User: The target is an AcrR family transcriptional regulator from Actinomycetes: MPKISAATVAQHRDEQIRAILDASIELMREDGALPGMGRIASRAGLARSSIYQYFPSRRELLIAITEDMTPRWLARVTGSMDRHTAPAERILAYLEANVELVASGDHAAGDALAAEPGIQEFVQNHAQALHERLLEPLVHELERLGVDDAEHYAVFLNAQLHTATGLLAQGLPAARVWELLRSITEPFLRSHEERD

The starting minibinder is: SEARERFRRFSRAFFEFARFILKRAREVIDSGDGDPQELRQLRNQLKNLVHMYLAAKKEAVREDGDDDDDDDEVLELLEALE

Backbone model:
Amino acid sequence: MPKISAATVAQHRDEQIRAILDASIELMREDGALPGMGRIASRAGLARSSIYQYFPSRRELLIAITEDMTPRWLARVTGSMDRHTAPAERILAYLEANVELVASGDHAAGDALAAEPGIQEFVQNHAQALHERLLEPLVHELERLGVDDAEHYAVFLNAQLHTATGLLAQGLPAARVWELLRSITEPFLRSHEERD
Amino acid sequence: SEARERFRRFSRAFFEFARFILKRAREVIDSGDGDPQELRQLRNQLKNLVHMYLAAKKEAVREDGDDDDDDDEVLELLEALE
């Protein structure tokens, strides 16, 4: 039956592509650099030649990695927020998830892609889109919290987050960096809960 | 003007955040455990906000020219950065 056969082949192809992308991103997080095709194949449990069946060139693989990283980051943040219903709790989850993602090496992985010749503009456009997509849920929760001019508060919260994650490069553990960031941000958010 | 009103809302948000940073800094100093990493982070947070404020003020002055009410509070924040 061609439809069952075609769907099964498509599912297997998608699973293999997923495995290659997952292996690539894991190695980038670990190394802070773009892995060679042999390392990717080994991590994915595939022969090196098998990767080229799905990604005919290194450039096509790096494009696919770049396209996959934005929705991964966003899904991790929104997934953390979705464990909560109150806007202050959702914003705190947003902030904590971003600290954890920087600590896990996802930002360093993105920096390695941004340095790759031939795809720099493509990578930059995706990084910009990620920043814009991350801003939307933060603004929304600040509006739910009742703050006036939620866009400016969202920019300030993201600036505080960015500055705090600089401490990760100085060797502070993610839990401590989060504690420091929360010491400013949580009292601010709580003060707006009392207003409404 | 629209630019002046946008800057007034921005300025209000800026000073509210800055006061939370300064309040936390005072608590850390007063606690007596004086974590130098936390104090450096608070200083960097405030410095970043002041830079954002000055950039927004420059843009608003270019369009409208009136900015007199916030200067004393900004000077106090800059002094706290010492």

Where do they meet?

Reply: Two binder helices lie across a mostly helical site, with hydrophobic target residues such as Phe156, Ile184 and Phe188 alongside polar ones such as Asp149 and Gln160. The binder has 82 residues, so every higher number here belongs to the target. All structures and binding outcomes are predictions, with no measurements behind them. Each variant is compared with the reference, the best design so far.

User: What does A13L do?

Reply: Predicted binding is reduced. Ala13, on the first helix, rests against Tyr153 and Phe156. Leucine keeps both partners, but Phe17 loses Tyr153 and Arg24 loses Ser183, suggesting that the extra bulk displaces other binder residues.

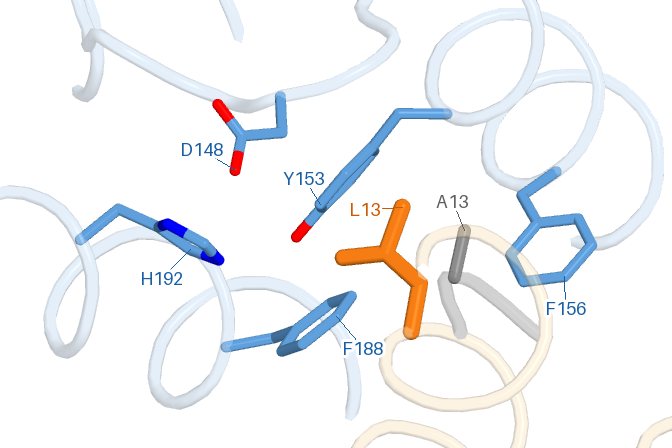
A13L near Tyr153 and Phe156, with the old side chain gray, the new one orange and target residues blue. Each close-up shows one of several predicted models, with close polar atoms joined by dashes; the description keeps to bonds found in a majority of the models.

User: And M52E, on the second helix?

Reply: Computed binding goes up, making this the reference. Met52 lies against Phe156 and Ala159, whereas glutamate only grazes them and Val155. Arg24 gains contact with Ile184, Leu42 loses it, and Glu38 loses its salt bridge to Arg176. These changes do not readily explain the gain.

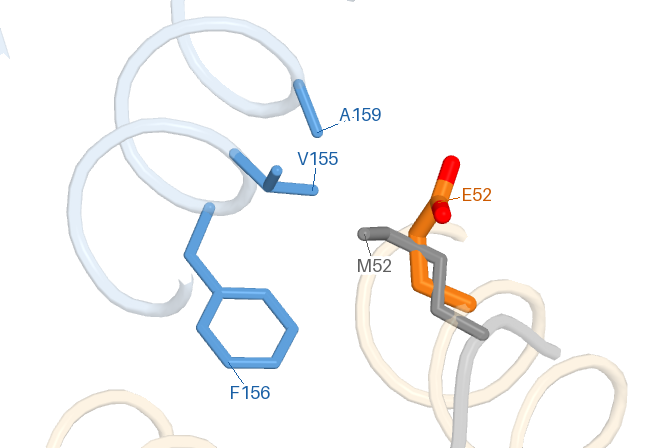
M52E beside the target's Val155, Phe156 and Ala159.

User: How does Q45E fare?

Reply: It is computed to be strongly unfavorable. Gln45, on the second helix, hydrogen-bonds to the Gln160 backbone and touches Thr163 and Ile184. The variant cannot be placed reliably on the target. Burying a negative charge in this partly hydrophobic spot may be costly.

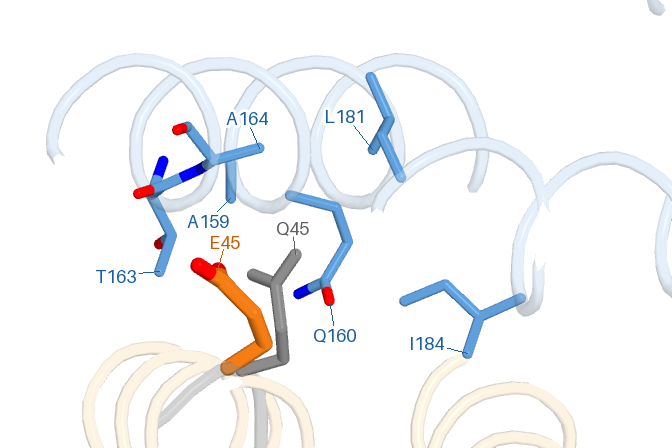
Q45E overlaid on the earlier design's pose, near Gln160, Thr163 and Ile184.

User: What about A13V?

Reply: Computed binding goes down. Valine adds His152 to alanine's contacts and Asn48 gains a hydrogen bond to the Ala159 backbone, while Gln45 loses Ile184. As with leucine, the larger side chain may crowd the interface.

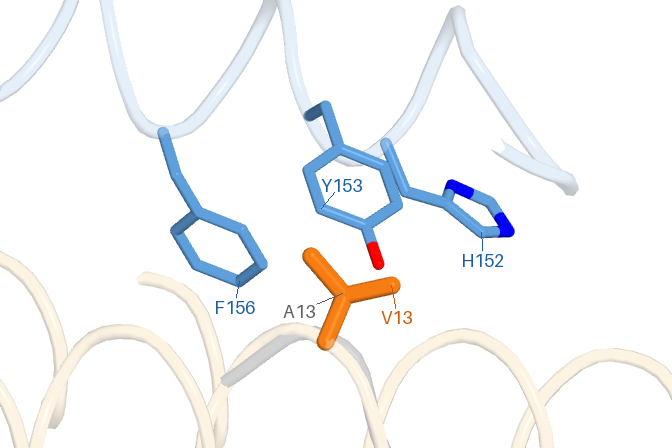
A13V among the target's His152, Tyr153 and Phe156.

User: What happens with E38K?

Reply: Predicted binding is greatly reduced. Glu38, on the second helix, touches Leu180, and no dependable arrangement emerges for lysine. Repulsion from nearby Arg176 is plausible, although the reference already lacks that salt bridge.

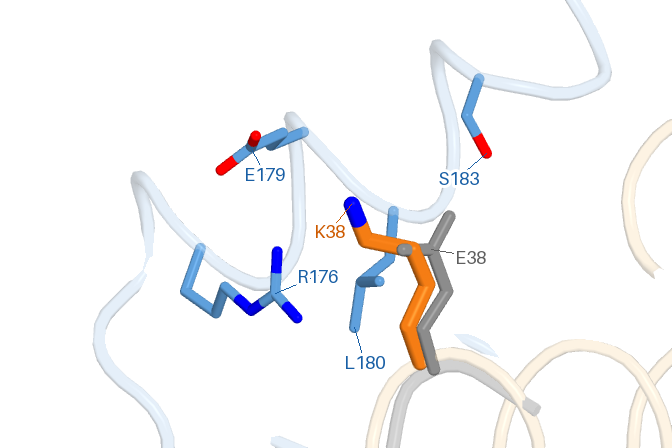
E38K overlaid on the earlier design's pose, near Arg176 and Leu180.

User: And E16H, on the first helix?

Reply: Predicted binding is improved, so E16H joins M52E in the reference. Histidine keeps glutamate's hydrogen bond and packing with Tyr153, but gives up the His192 hydrogen bond, the Phe188 contact and the Arg195 salt bridge. Leu42 regains Ile184 as Arg24 loses it. A polar ring may suit the tyrosine better, though the contacts alone do not account for the result.

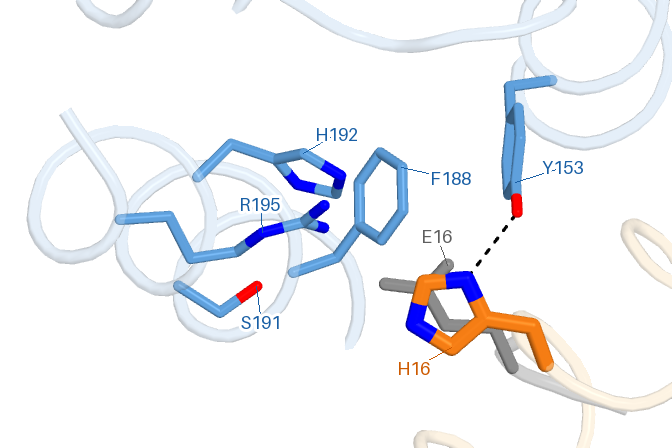
E16H with the target's Tyr153, Phe188, His192 and Arg195.

User: What does I21L change?

Reply: Computed binding goes down sharply. Ile21, on the first helix, sits against Ile184, while leucine merely brushes it and Gln160. The two side chains are equal in size and both hydrophobic, so the position of the branch probably matters.

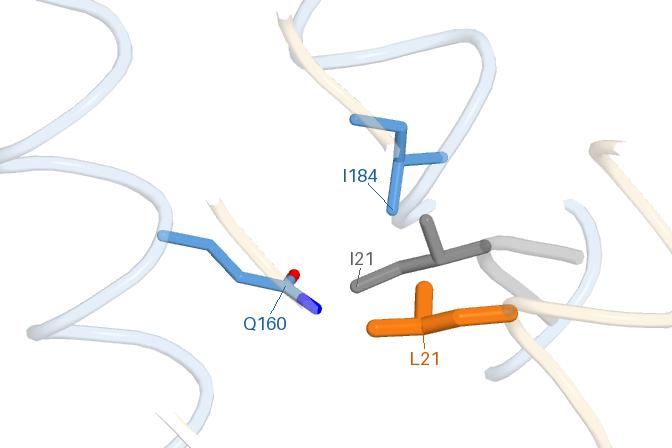
I21L beside the target's Gln160 and Ile184.

User: How does A13V do on this reference?

Reply: It is computed to be highly unfavorable. Alanine fits against Tyr153 and Phe156, but the valine variant has no trustworthy bound structure. Crowding remains a possible cause.

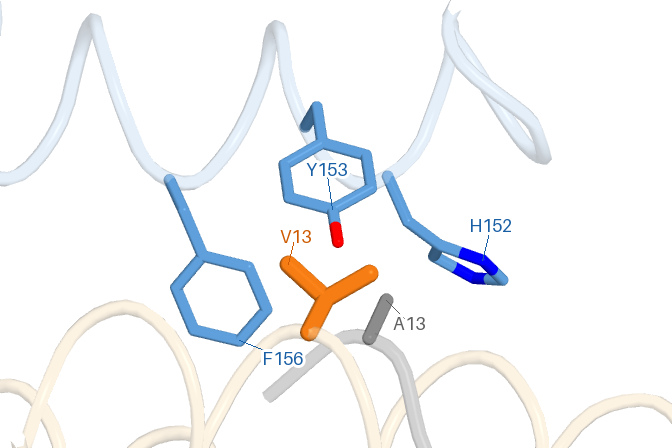
A13V near the target's His152, Tyr153 and Phe156.

User: What about R9T?

Reply: Predicted binding is much reduced. Arg9, on the first helix, forms a salt bridge with Asp149. Threonine still touches the aspartate but cannot pair with its charge, and a new backbone hydrogen bond between Gln45 and Gln160 apparently does not compensate.

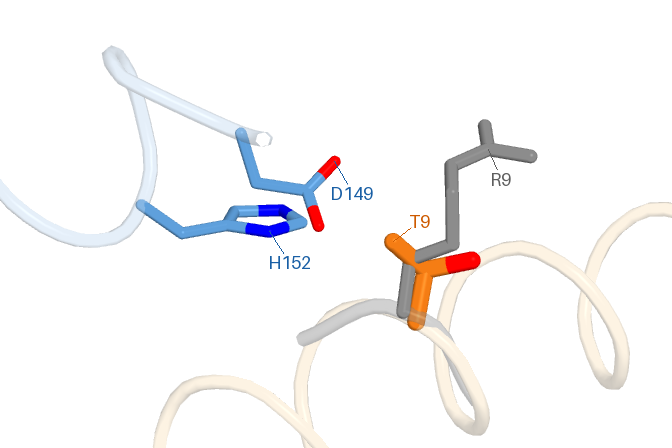
R9T beside the target's Asp149 and His152.

User: And F20I?

Reply: Computed binding goes down steeply. Phe20, on the first helix, covers Pro187, Phe188 and Ser191. With isoleucine the binder's placement is uncertain, perhaps because a smaller, branched side chain cannot span the surface that the flat ring does.

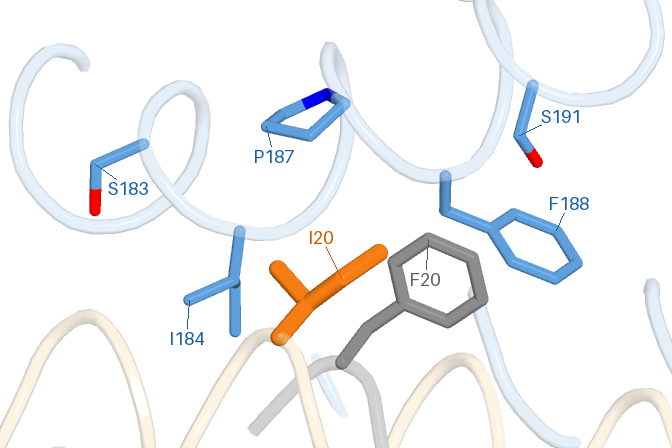
F20I near the target's Pro187, Phe188 and Ser191.

User: How does R9Q compare?

Reply: This mutation is computed to be very unfavorable. Like threonine, glutamine stays in contact with Asp149 without the salt bridge. Two different neutral replacements now point to arginine's charge as the likely contribution.

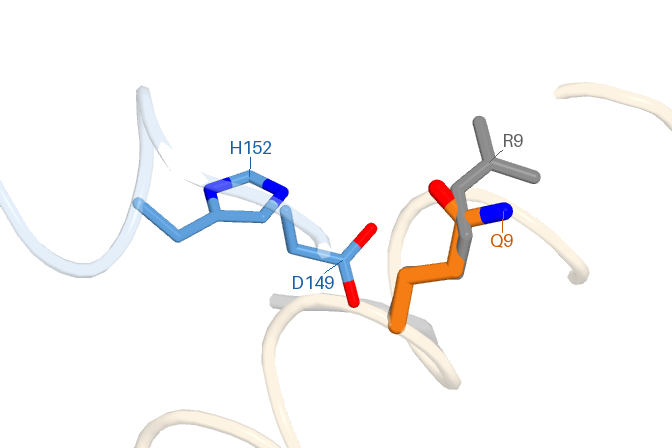
R9Q with the target's Asp149 and His152.

User: What does A13E do?

Reply: Predicted binding is greatly reduced. Glutamate leaves alanine's partners, Tyr153 and Phe156, for Val147, Asp148 and His192. It hydrogen-bonds to His192 and the Asp148 backbone, but sits close to that aspartate's negative charge. Arg9 and Arg12 lose their salt bridges to Asp149, while Arg9, Phe10 and Phe17 pick up new neighbors. The helix seems to shift to accommodate a larger, charged residue.

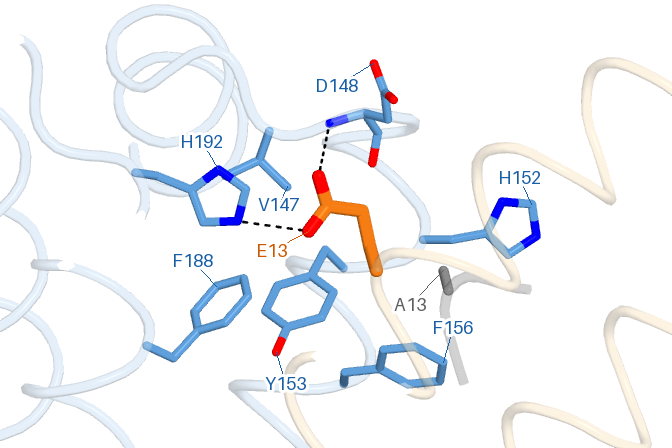
A13E among the target's Val147, Asp148, Tyr153, Phe156 and His192.

User: And F10Y?

Reply: Computed binding goes down by a wide margin. Tyrosine keeps this first-helix position's contacts with His152 and Phe156, yet Arg9 and Arg12 again lose their salt bridges to Asp149. The added hydroxyl may disturb those pairings indirectly.

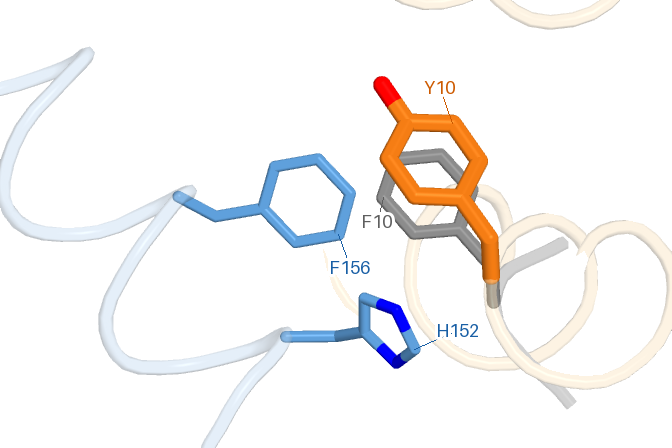
F10Y beside the target's His152 and Phe156.

User: What happens with Q45F?

Reply: It is computed to be favorable, and the reference now carries it too. Gln45 touches Gln160 and Thr163, by this stage without a hydrogen bond. Phenylalanine keeps both and reaches Leu167, Leu180, Leu181 and Ile184, while Gln41 gains Leu180. The ring appears to fill a hydrophobic pocket that glutamine leaves largely empty.

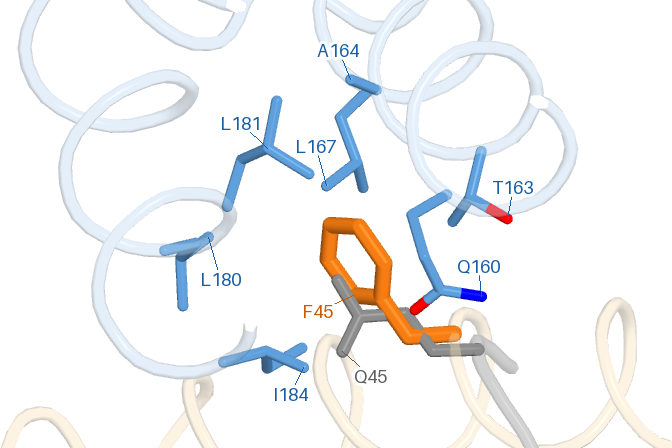
Q45F among the target's Gln160, Thr163, Leu167, Leu180, Leu181 and Ile184.

User: With Phe45 present, what does A13V do?

Reply: Predicted binding is reduced. Valine retains Tyr153 and Phe156 and adds Asp149 and His152. Asn48 gains a hydrogen bond to the Ala159 backbone and Glu52 meets Phe156, but Phe20 loses Ser191. The extra contacts probably come at the cost of how well the helix sits.

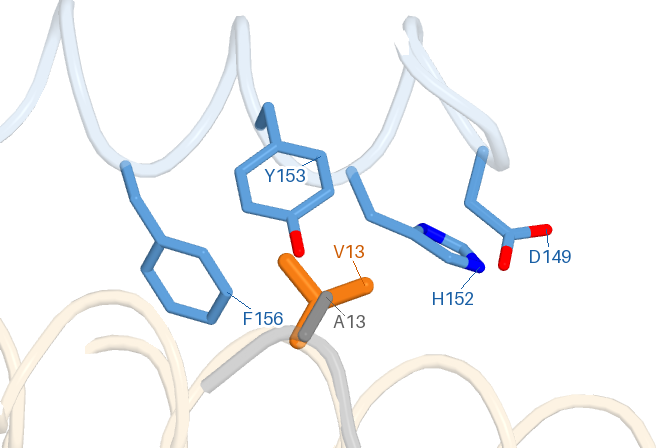
A13V with the target's Asp149, His152, Tyr153 and Phe156.

User: How about F45W?

Reply: Computed binding goes down sharply. Phe45 nestles among Leu167, Leu180, Leu181 and Ile184, whereas tryptophan yields no reliable complex. Its double ring may be too large for the pocket.

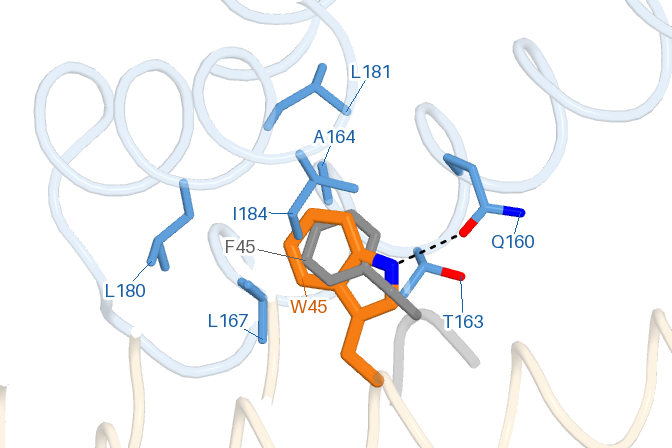
F45W near the target's Leu167, Leu180, Leu181 and Ile184.

User: And N44L?

Reply: Predicted binding is essentially unchanged, and the reference keeps asparagine. Asn44, on the second helix, only skims Thr163, and leucine makes similarly faint contact with Thr163 and Leu167. It probably buries too little surface to matter.

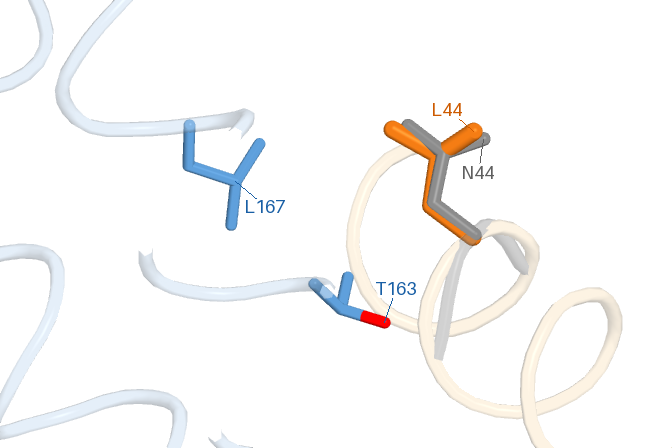
N44L beside the target's Thr163 and Leu167.

User: Which design is best overall?

Reply: It is E16H+Q45F+M52E, with a confidently modelled interface and greatly improved predicted binding relative to the start: SEARERFRRFSRAFFHFARFILKRAREVIDSGDGDPQELRQLRNFLKNLVHEYLAAKKEAVREDGDDDDDDDEVLELLEALE

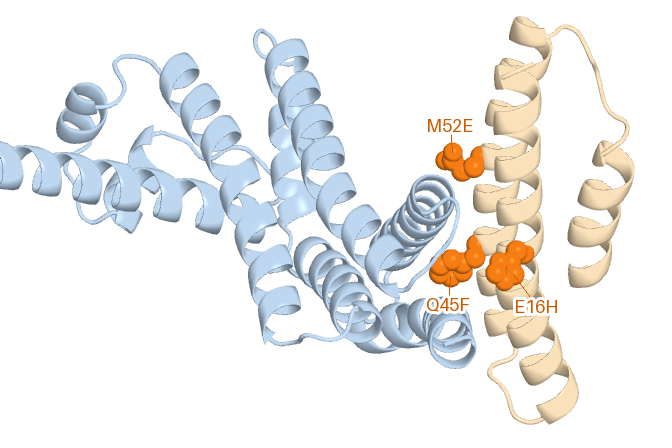
The final complex, with the target pale blue, the binder pale orange and the E16H+Q45F+M52E side chains as orange spheres.

User: What does this target want from a binder?

Reply: The predictions favor a closely fitted hydrophobic face with a few polar partners. On the binder's first helix, Phe10, Phe14 and Phe17 gather around the target's Phe156, Phe20 covers Pro187 and Phe188, and Ile21 meets Ile184. Position 13 does best with small alanine, position 9 with positively charged arginine opposite Asp149, and position 16 with histidine against Tyr153.

On the second helix, they favor phenylalanine at 45 for the leucine-lined pocket, and glutamate over methionine at 52, for unclear reasons. Position 44 tolerates leucine without benefit.

They argue against enlarging Ala13, neutralizing Arg9, reversing the charge of Glu38, or putting glutamate or tryptophan at 45. Even the mild-looking F10Y, F20I and I21L each greatly reduce predicted binding, suggesting that this surface needs the particular shape of each side chain as well as its hydrophobicity.